The site on the 55 kDa regulatory subunit B of serine/threonine-protein phosphatase 2A, here from Coregonus sp. 'balchen', poses a mixed chemical problem. It offers a strand whose backbone needs hydrogen-bond partners, a nonpolar patch of alanine, leucine and isoleucine, and a rim of polar and charged groups. A binder has to cover the patch without stranding those groups away from water.

The target sequence is: MVCLSLACLRVFEEPEDPSTRSFFSEIISSISDIKFSHSGRFLMTRDYLTVKVWDLNMETRPVQTYQVHDYLRGKLCSLYENDCIFDKFECVWNGSDSVIMTGSYNNFFRMFDRNTKKDVTLEASRENSKPRAILKPRKEASKKILHSAWHPQENIIAVAASNNLYIFQDKVT

The starting design, a 63-residue minibinder, is: EDYPINILKEFKELLAKLYEEKPEYNLFDSKGNVIAHIILKKKDGKKIVEVEYKGKTYTYTVE

Here is the predicted structure of the unmutated complex.
Amino acid sequence: MVCLSLACLRVFEEPEDPSTRSFFSEIISSISDIKFSHSGRFLMTRDYLTVKVWDLNMETRPVQTYQVHDYLRGKLCSLYENDCIFDKFECVWNGSDSVIMTGSYNNFFRMFDRNTKKDVTLEASRENSKPRAILKPRKEASKKILHSAWHPQENIIAVAASNNLYIFQDKVT
Amino acid sequence: EDYPINILKEFKELLAKLYEEKPEYNLFDSKGNVIAHIILKKKDGKKIVEVEYKGKTYTYTVE
Repeated sequence: MVCLSLACLRVFEEPEDPSTRSFFSEIISSISDIKFSHSGRFLMTRDYLTVKVWDLNMETRPVQTYQVHDYLRGKLCSLYENDCIFDKFECVWNGSDSVIMTGSYNNFFRMFDRNTKKDVTLEASRENSKPRAILKPRKEASKKILHSAWHPQENIIAVAASNNLYIFQDKVT
Repeated sequence: EDYPINILKEFKELLAKLYEEKPEYNLFDSKGNVIAHIILKKKDGKKIVEVEYKGKTYTYTVE
């Protein structure tokens, strides 16, 4: 193994807001996934509740922040007791860097269009998937999508939920 | 070439992560139909994917 000497060149970090600090703040701000955009211009980070997109030229604030399942903020104690607060969700770019996708609980996954500012929530289930409101509280923290992928050339996504792998693709006109 | 097999080969990085989760997966399309059965094996330090599709078994390596 070659031992590389590394130096920290930049730190991407938002200033803390003391008014929102809680016992769980350090845990939920822990980054579970990091992805460069395909262009190399942006860096995407997933933490427990959010996806942030950072411009590599702007270290002090993300250019975009997406709330994945903010309704869970009121349930952090229960999620901690069930060891679910440590789930490591991943996030992915589509091929054109225009849409990001990330998983959530109840076998939901979300896609955020960075240009139109629209988002879609889908459920990975044996029934046909339809947009659903993710804001409803549920106790099924064992249902989750941690791993997913977006095909680099085509609009095809894959999400893993429990022992099932789901492939979704757009309509063809 | 069979469509489900070609698509799964394009998702090798995802499949490599799934080895640490479960040994078997059912592959579903967007309509909820089971397309194939996927078996993730490790043999001789290699990660092997077996896909059962339409009565045939396809095998390939992800590493």

All structures and changes in binding described here are computed, and none is measured.

The binder's first strand, from Y25 to F28, pairs with the target's backbone at N163, L165 and I167, and S30 extends the pairing. Alongside it, two binder helices and the loop between them lay I7, F11, L14 and L18 across the target's face. At the rim, binder K17 forms a salt bridge with target E90, and binder E21 hydrogen-bonds to target H147. Each round edits the template, meaning the best design so far.

Round 1 makes F11→W, which is predicted to destabilize the complex severely. The phenylalanine, in the loop between the binder's helices, nestles among target A149, W150, H151, I156, I157, A158 and I167. With tryptophan the binder cannot be placed reliably, so I can only infer that the larger ring overfills the space.

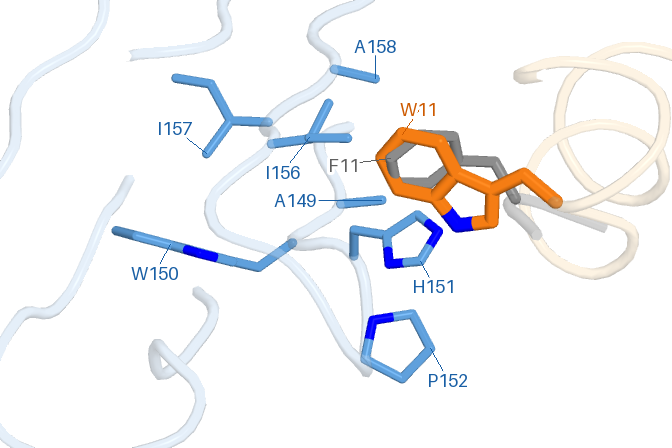
F11→W near target A149, W150, H151, I156 and A158, with the old side chain gray, the new one orange and target residues blue. Only one of the repeated predictions is pictured each time, with dashes for its possible hydrogen bonds; only those that persist from model to model count as bonds in the text.

In round 2, L14→S/L27→D/F28→W gives a far poorer predicted binder, with no trustworthy pose. In the template, L14 on the second helix covers target H147 to A149 and A158, while on the paired strand L27 meets target L165 and I167, and F28 meets R126, N164 and Y166. Two nonpolar contacts turn polar and a ring grows, and the blame cannot be divided among them.

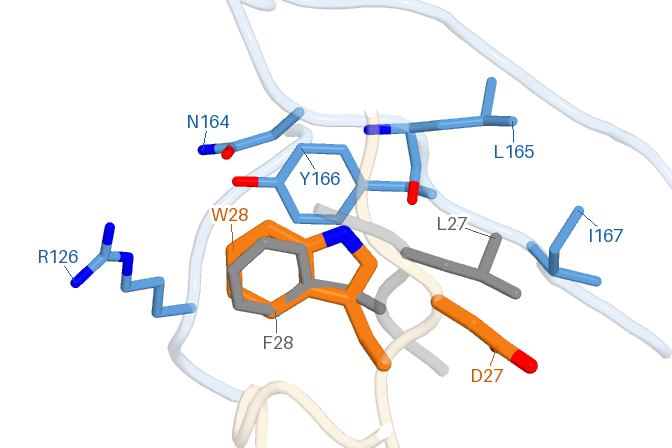
F28→W and L27→D, laid onto the earlier design's pose, near target R126 and N164 to I167.

Round 3 tries F11→V/L14→S/K31→N, and predicted affinity falls sharply. Again the binding mode is uncertain. Binder K31, in a loop, only grazes target R126, so I suspect the shrinking of F11 and L14 over the nonpolar patch, though the edits are not separated.

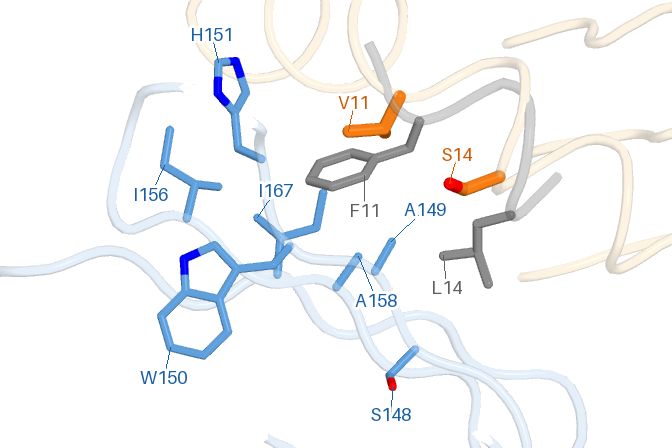
F11→V and L14→S near target S148 to H151, I156, A158 and I167.

K31→E, in round 4, is predicted to improve binding. The lysine brought a positive charge to the fringe of target R126, whereas the glutamate lies against target K171 and forms a salt bridge with it. An acid plausibly suits this basic edge better. The edit enters the template.

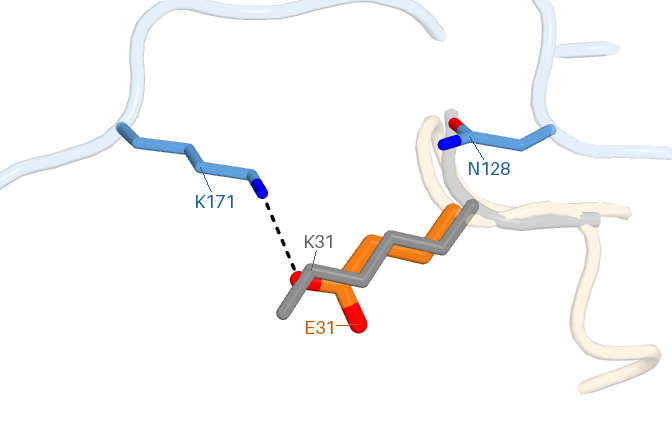
K31→E with target N128 and K171.

Round 5 brings Y25→N, and the complex is predicted to be much less stable. The tyrosine begins the binder's paired strand and rests against target N163 and N164. Asparagine has no comparable flat surface and is a poor strand former, either of which could matter, but the variant has no dependable pose to inspect.

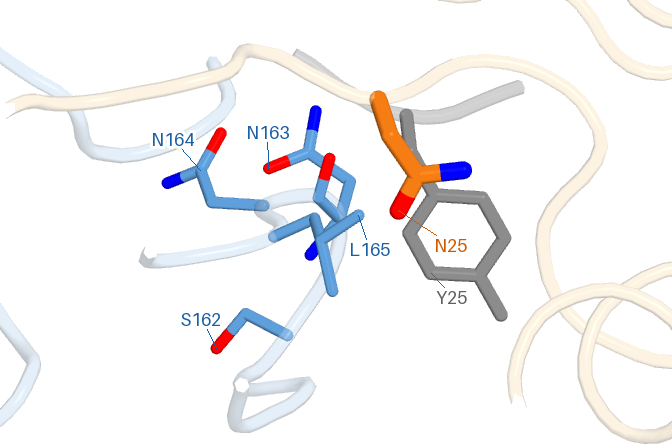
Y25→N beside target S162 to L165.

With L18→Y in round 6, predicted affinity drops steeply. The leucine, on the binder's second helix, fits against target H147 and A160. The variant's placement is uncertain, but a longer, rigid ring tipped with a hydroxyl is probably hard to accommodate there.

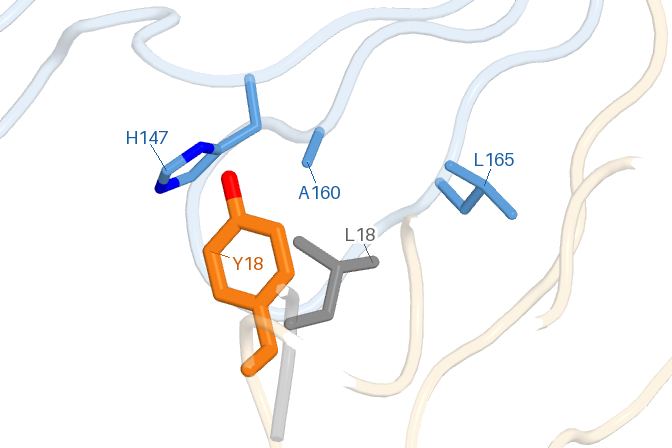
L18→Y near target H147, A160 and L165.

Round 7 tests L15→F, a poorer predicted binder than the template. On the second helix, the leucine only brushes target L165, and the phenylalanine makes fuller contact. But binder L14 loses target A158 and binder E31 loses its salt bridge, while Y3 merely settles closer to target Q169. The added bulk seems to buy a local contact by disturbing the fit elsewhere.

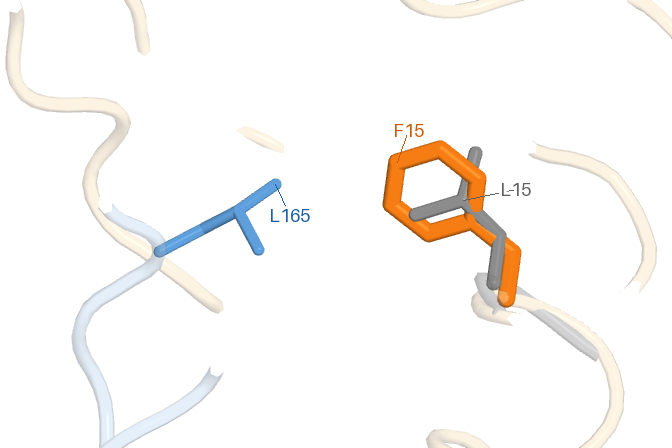
L15→F beside target L165.

Round 8, K22→G, is predicted to impair binding severely. The lysine sits in the loop leading into the binder's first strand and lies along target S162 and N163. Glycine removes that side chain and may loosen the loop as well; without a reliable pose I cannot distinguish these effects.

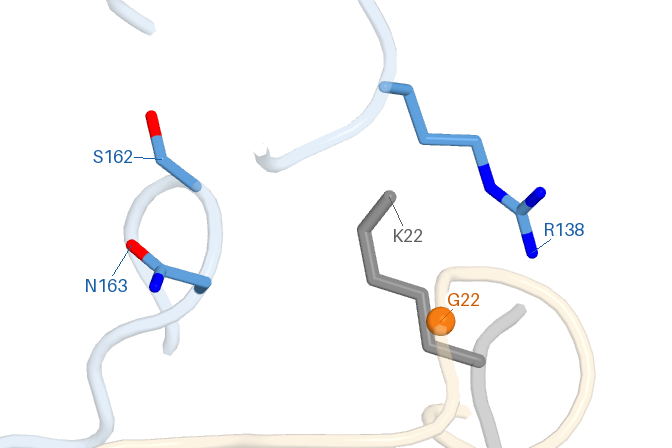
K22→G near target R138, S162 and N163.

In round 9, Y60→F is predicted to stabilize the complex substantially. Position 60 is on the binder's fourth strand, and neither ring makes a lasting contact with the target. The only interface change is looser contact between binder E31 and target K171, which does not explain the gain. Removing the hydroxyl may help the binder's own packing, though that is conjecture. F60 joins E31 in the template.

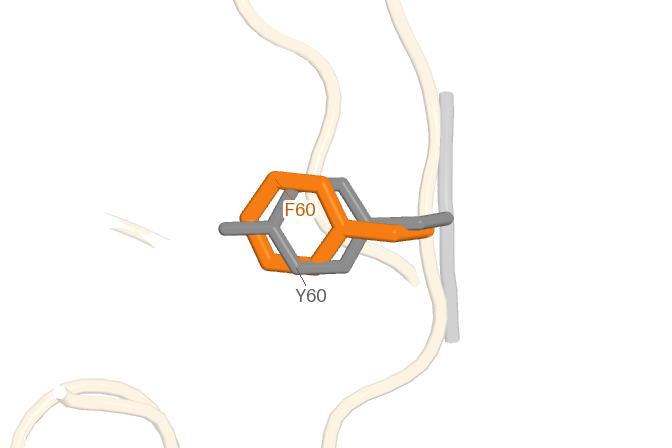
Y60→F, with no target residue close enough to be drawn.

Y25→G follows in round 10, and predicted affinity falls. Glycine retains only a trace of the ring's contact with target N163 and N164. The binder's second helix rearranges its contacts: L14 and L18 reach target L165 and Y19 bonds to the N163 backbone, but L18 leaves H147 and K17 draws away from target E90 and K35. Both replacements at position 25 point to the value of the ring, though the contacts do not say why asparagine, on an earlier template, costs more.

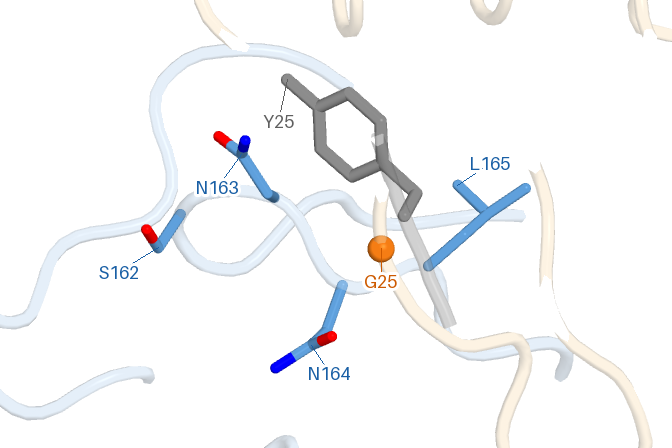
Y25→G beside target S162 to L165.

Round 11 combines V34→K/L40→F/V62→I and yields a better predicted binder. These positions lie in a binder loop, the second strand and the fourth strand, and none holds on to the target before or after. At the interface, binder L18 gains target L165, and F11 trades I167 for W150. The effect is presumably indirect and cannot be assigned to one edit, so all three are carried forward.

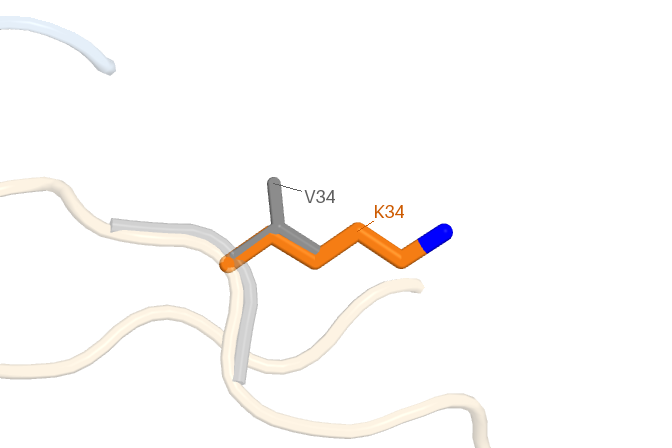
V34→K, with no target residue near enough to appear.

For I38→M in round 12, predicted binding is essentially unchanged. From the binder's second strand, isoleucine just reaches target L165, and the longer, more flexible methionine rests against it properly. That extra contact at the margin brings no evident benefit, and the template keeps I38.

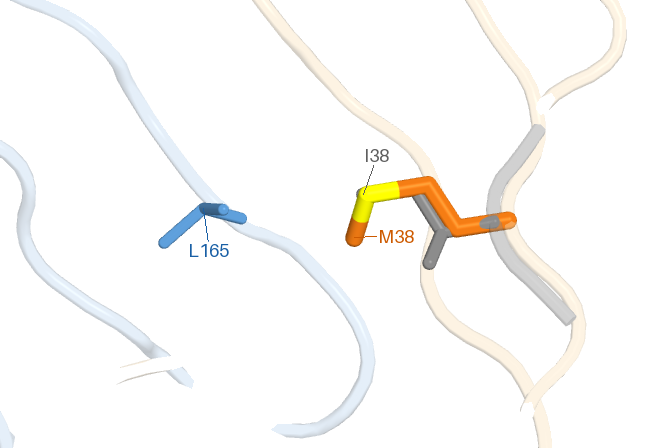
I38→M beside target L165.

Round 13 makes L15→I and leaves predicted affinity about where it was. Both isomers skim target L165, and elsewhere binder K22 picks up a hydrogen bond to target N163. Set against phenylalanine, this suggests that position 15 tolerates a change of shape more readily than added volume. L15 stays.

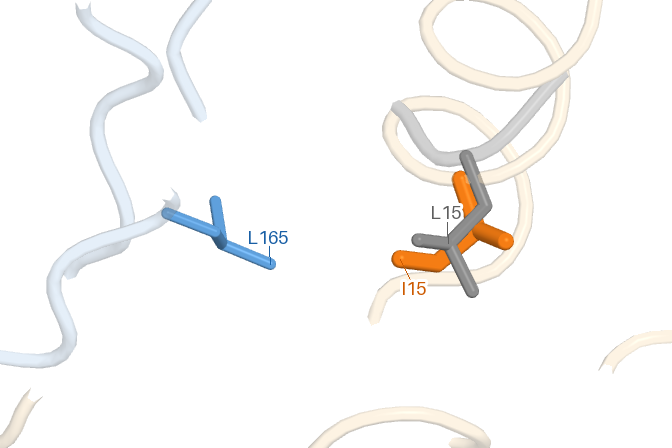
L15→I beside target L165.

L14→A, in round 14, is predicted to destabilize the complex greatly. Leucine spans target H147, S148, A149 and A158, while alanine hardly reaches even A149. Small target residues leave a hollow that the binder's side chain probably has to fill. This single edit also suggests that L14→S could have accounted for much of the damage in rounds 2 and 3.

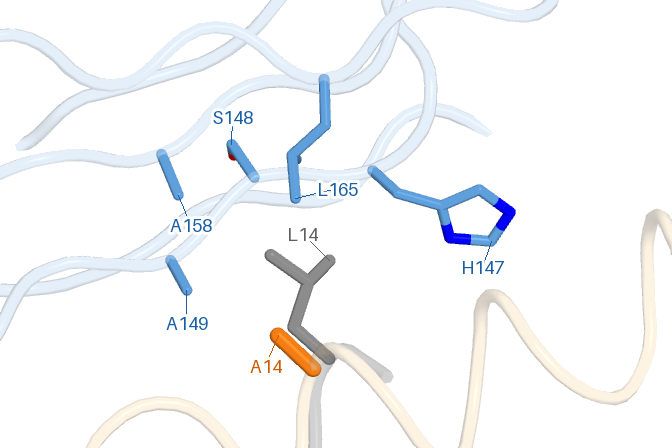
L14→A near target H147 to A149, A158 and L165.

Round 15 introduces L27→E, which is predicted to impair binding. On the paired strand, leucine covers target L165 and I167, and glutamate keeps only I167. The binder also loses the contacts of I7 with target I167 and L18 with L165, and the hydrogen bond from Y3 to Q169. A carboxylate beside these hydrocarbon side chains probably gives up water with nothing in return.

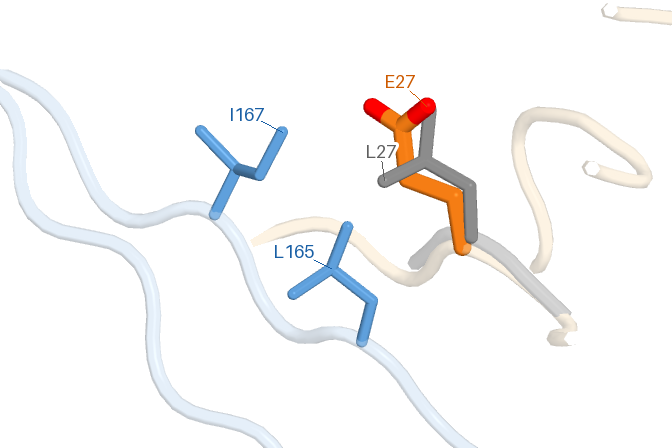
L27→E with target L165 and I167.

In round 16, F11→E/K22→G/F28→V makes a much poorer predicted binder. Glutamate at 11 only skirts target A149, W150 and H151 and no longer reaches I156 or A158. Glycine at 22 gives up target S162 and N163, including a hydrogen bond to the S162 backbone. Valine at 28 preserves the phenylalanine's partners and the strand pairing, and binder E31 regains a salt bridge to target K171. The visible losses are at 11 and 22, but K22→G was very costly alone, so the other edits' shares are unknown.

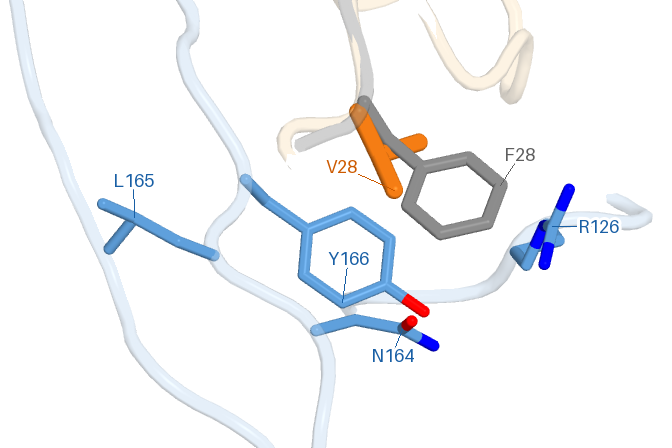
F28→V near target R126 and N164 to Y166.

Round 17 tries E10→P, with little change in predicted affinity. Proline, like glutamate, touches target H151 from the end of the binder's first helix, so the charge appears dispensable. Binder K22 gains a hydrogen bond to target N163 and E31 a salt bridge to K171, while Y3 loses its bond to Q169. The template retains E10.

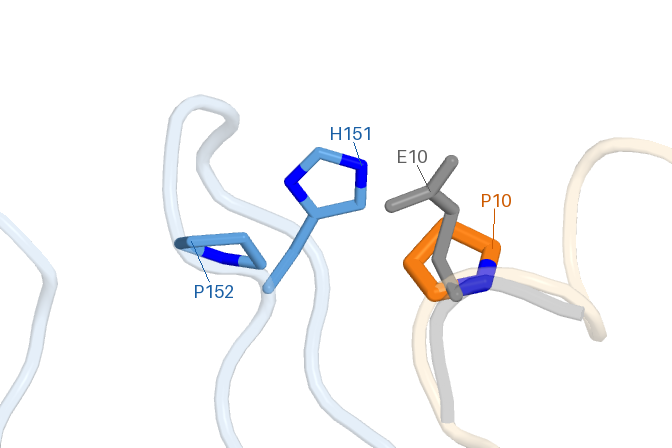
E10→P beside target H151 and P152.

With L27→A in round 18, the complex is predicted to be about as stable as before. Alanine lets go of target I167 and scarcely meets L165. Binder L18 also loses L165 and N26 loses its hydrogen bond to target N164, while K22 gains one to N163. Since so much side chain can go, glutamate's penalty more likely comes from its charge than from the missing leucine. The edit is not adopted.

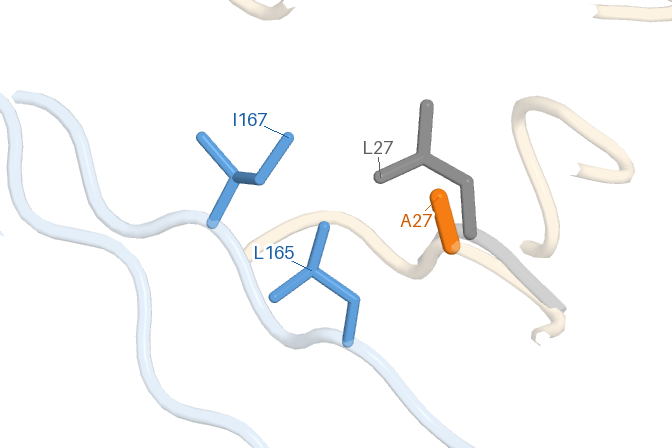
L27→A with target L165 and I167.

Round 19 makes K22→Q, and predicted affinity holds roughly level. Glutamine keeps the hydrogen bond to the backbone of target S162 and the contact with N163, though it fits less closely against S162. Taken with glycine, this implies that a long polar side chain serves here without needing a charge. K22 remains.

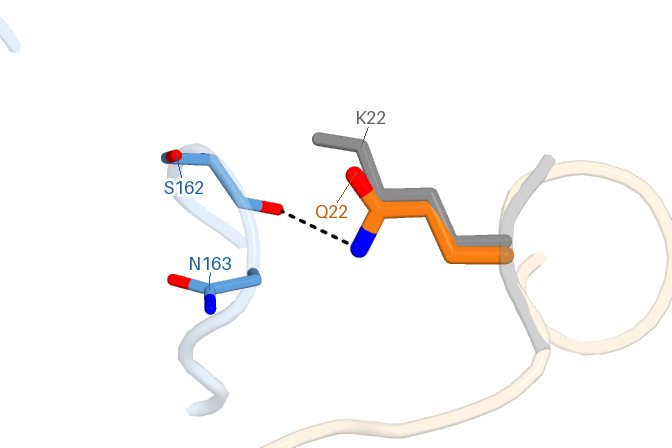
K22→Q beside target S162 and N163.

The best design overall is the one from round 11, carrying K31→E/V34→K/L40→F/Y60→F/V62→I. It is a far better predicted binder than the start, and its interface is modelled with confidence.

Its sequence is: EDYPINILKEFKELLAKLYEEKPEYNLFDSEGNKIAHIIFKKKDGKKIVEVEYKGKTYTFTIE

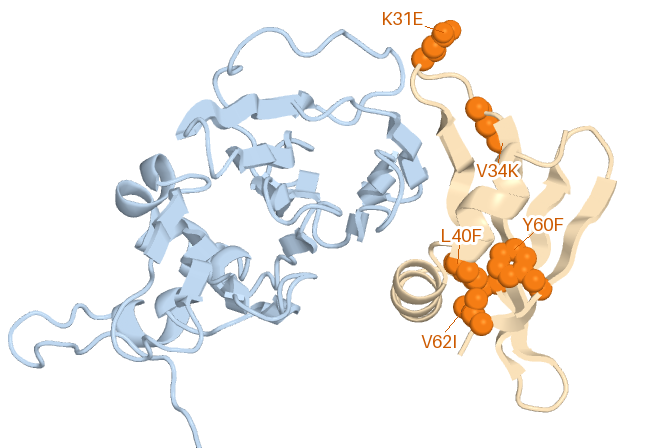
The whole final complex, with the target pale blue, the binder pale orange and side chains that differ from the start as orange spheres.

The predictions favor a binder that pairs a strand with the target's backbone from N163 to I167 and covers the adjacent face with nonpolar side chains of the right size. On the binder, that means phenylalanine at 11, against target A149 to H151, I156 and A158; leucine at 14, over H147 to A149 and A158; and leucine at 18, against H147, A160 and L165. Near target S162 to N164, they favor a long polar side chain at binder position 22 and tyrosine at 25. Glutamate is preferred to lysine at 31, although its salt bridge to target K171 comes and goes and is absent from the final model. Binder positions 10, 27 and 38 allow some latitude, while F28 and the rim contacts of K17 and E21 are never tested alone.

The things to avoid are larger rings at binder positions 11, 15 and 18, truncation at 14, 22 and 25, and an acid at 27 facing target L165 and I167. With that interface left intact, the predictions favor changes away from it, namely phenylalanine at 60 and the combination of K34, F40 and I62.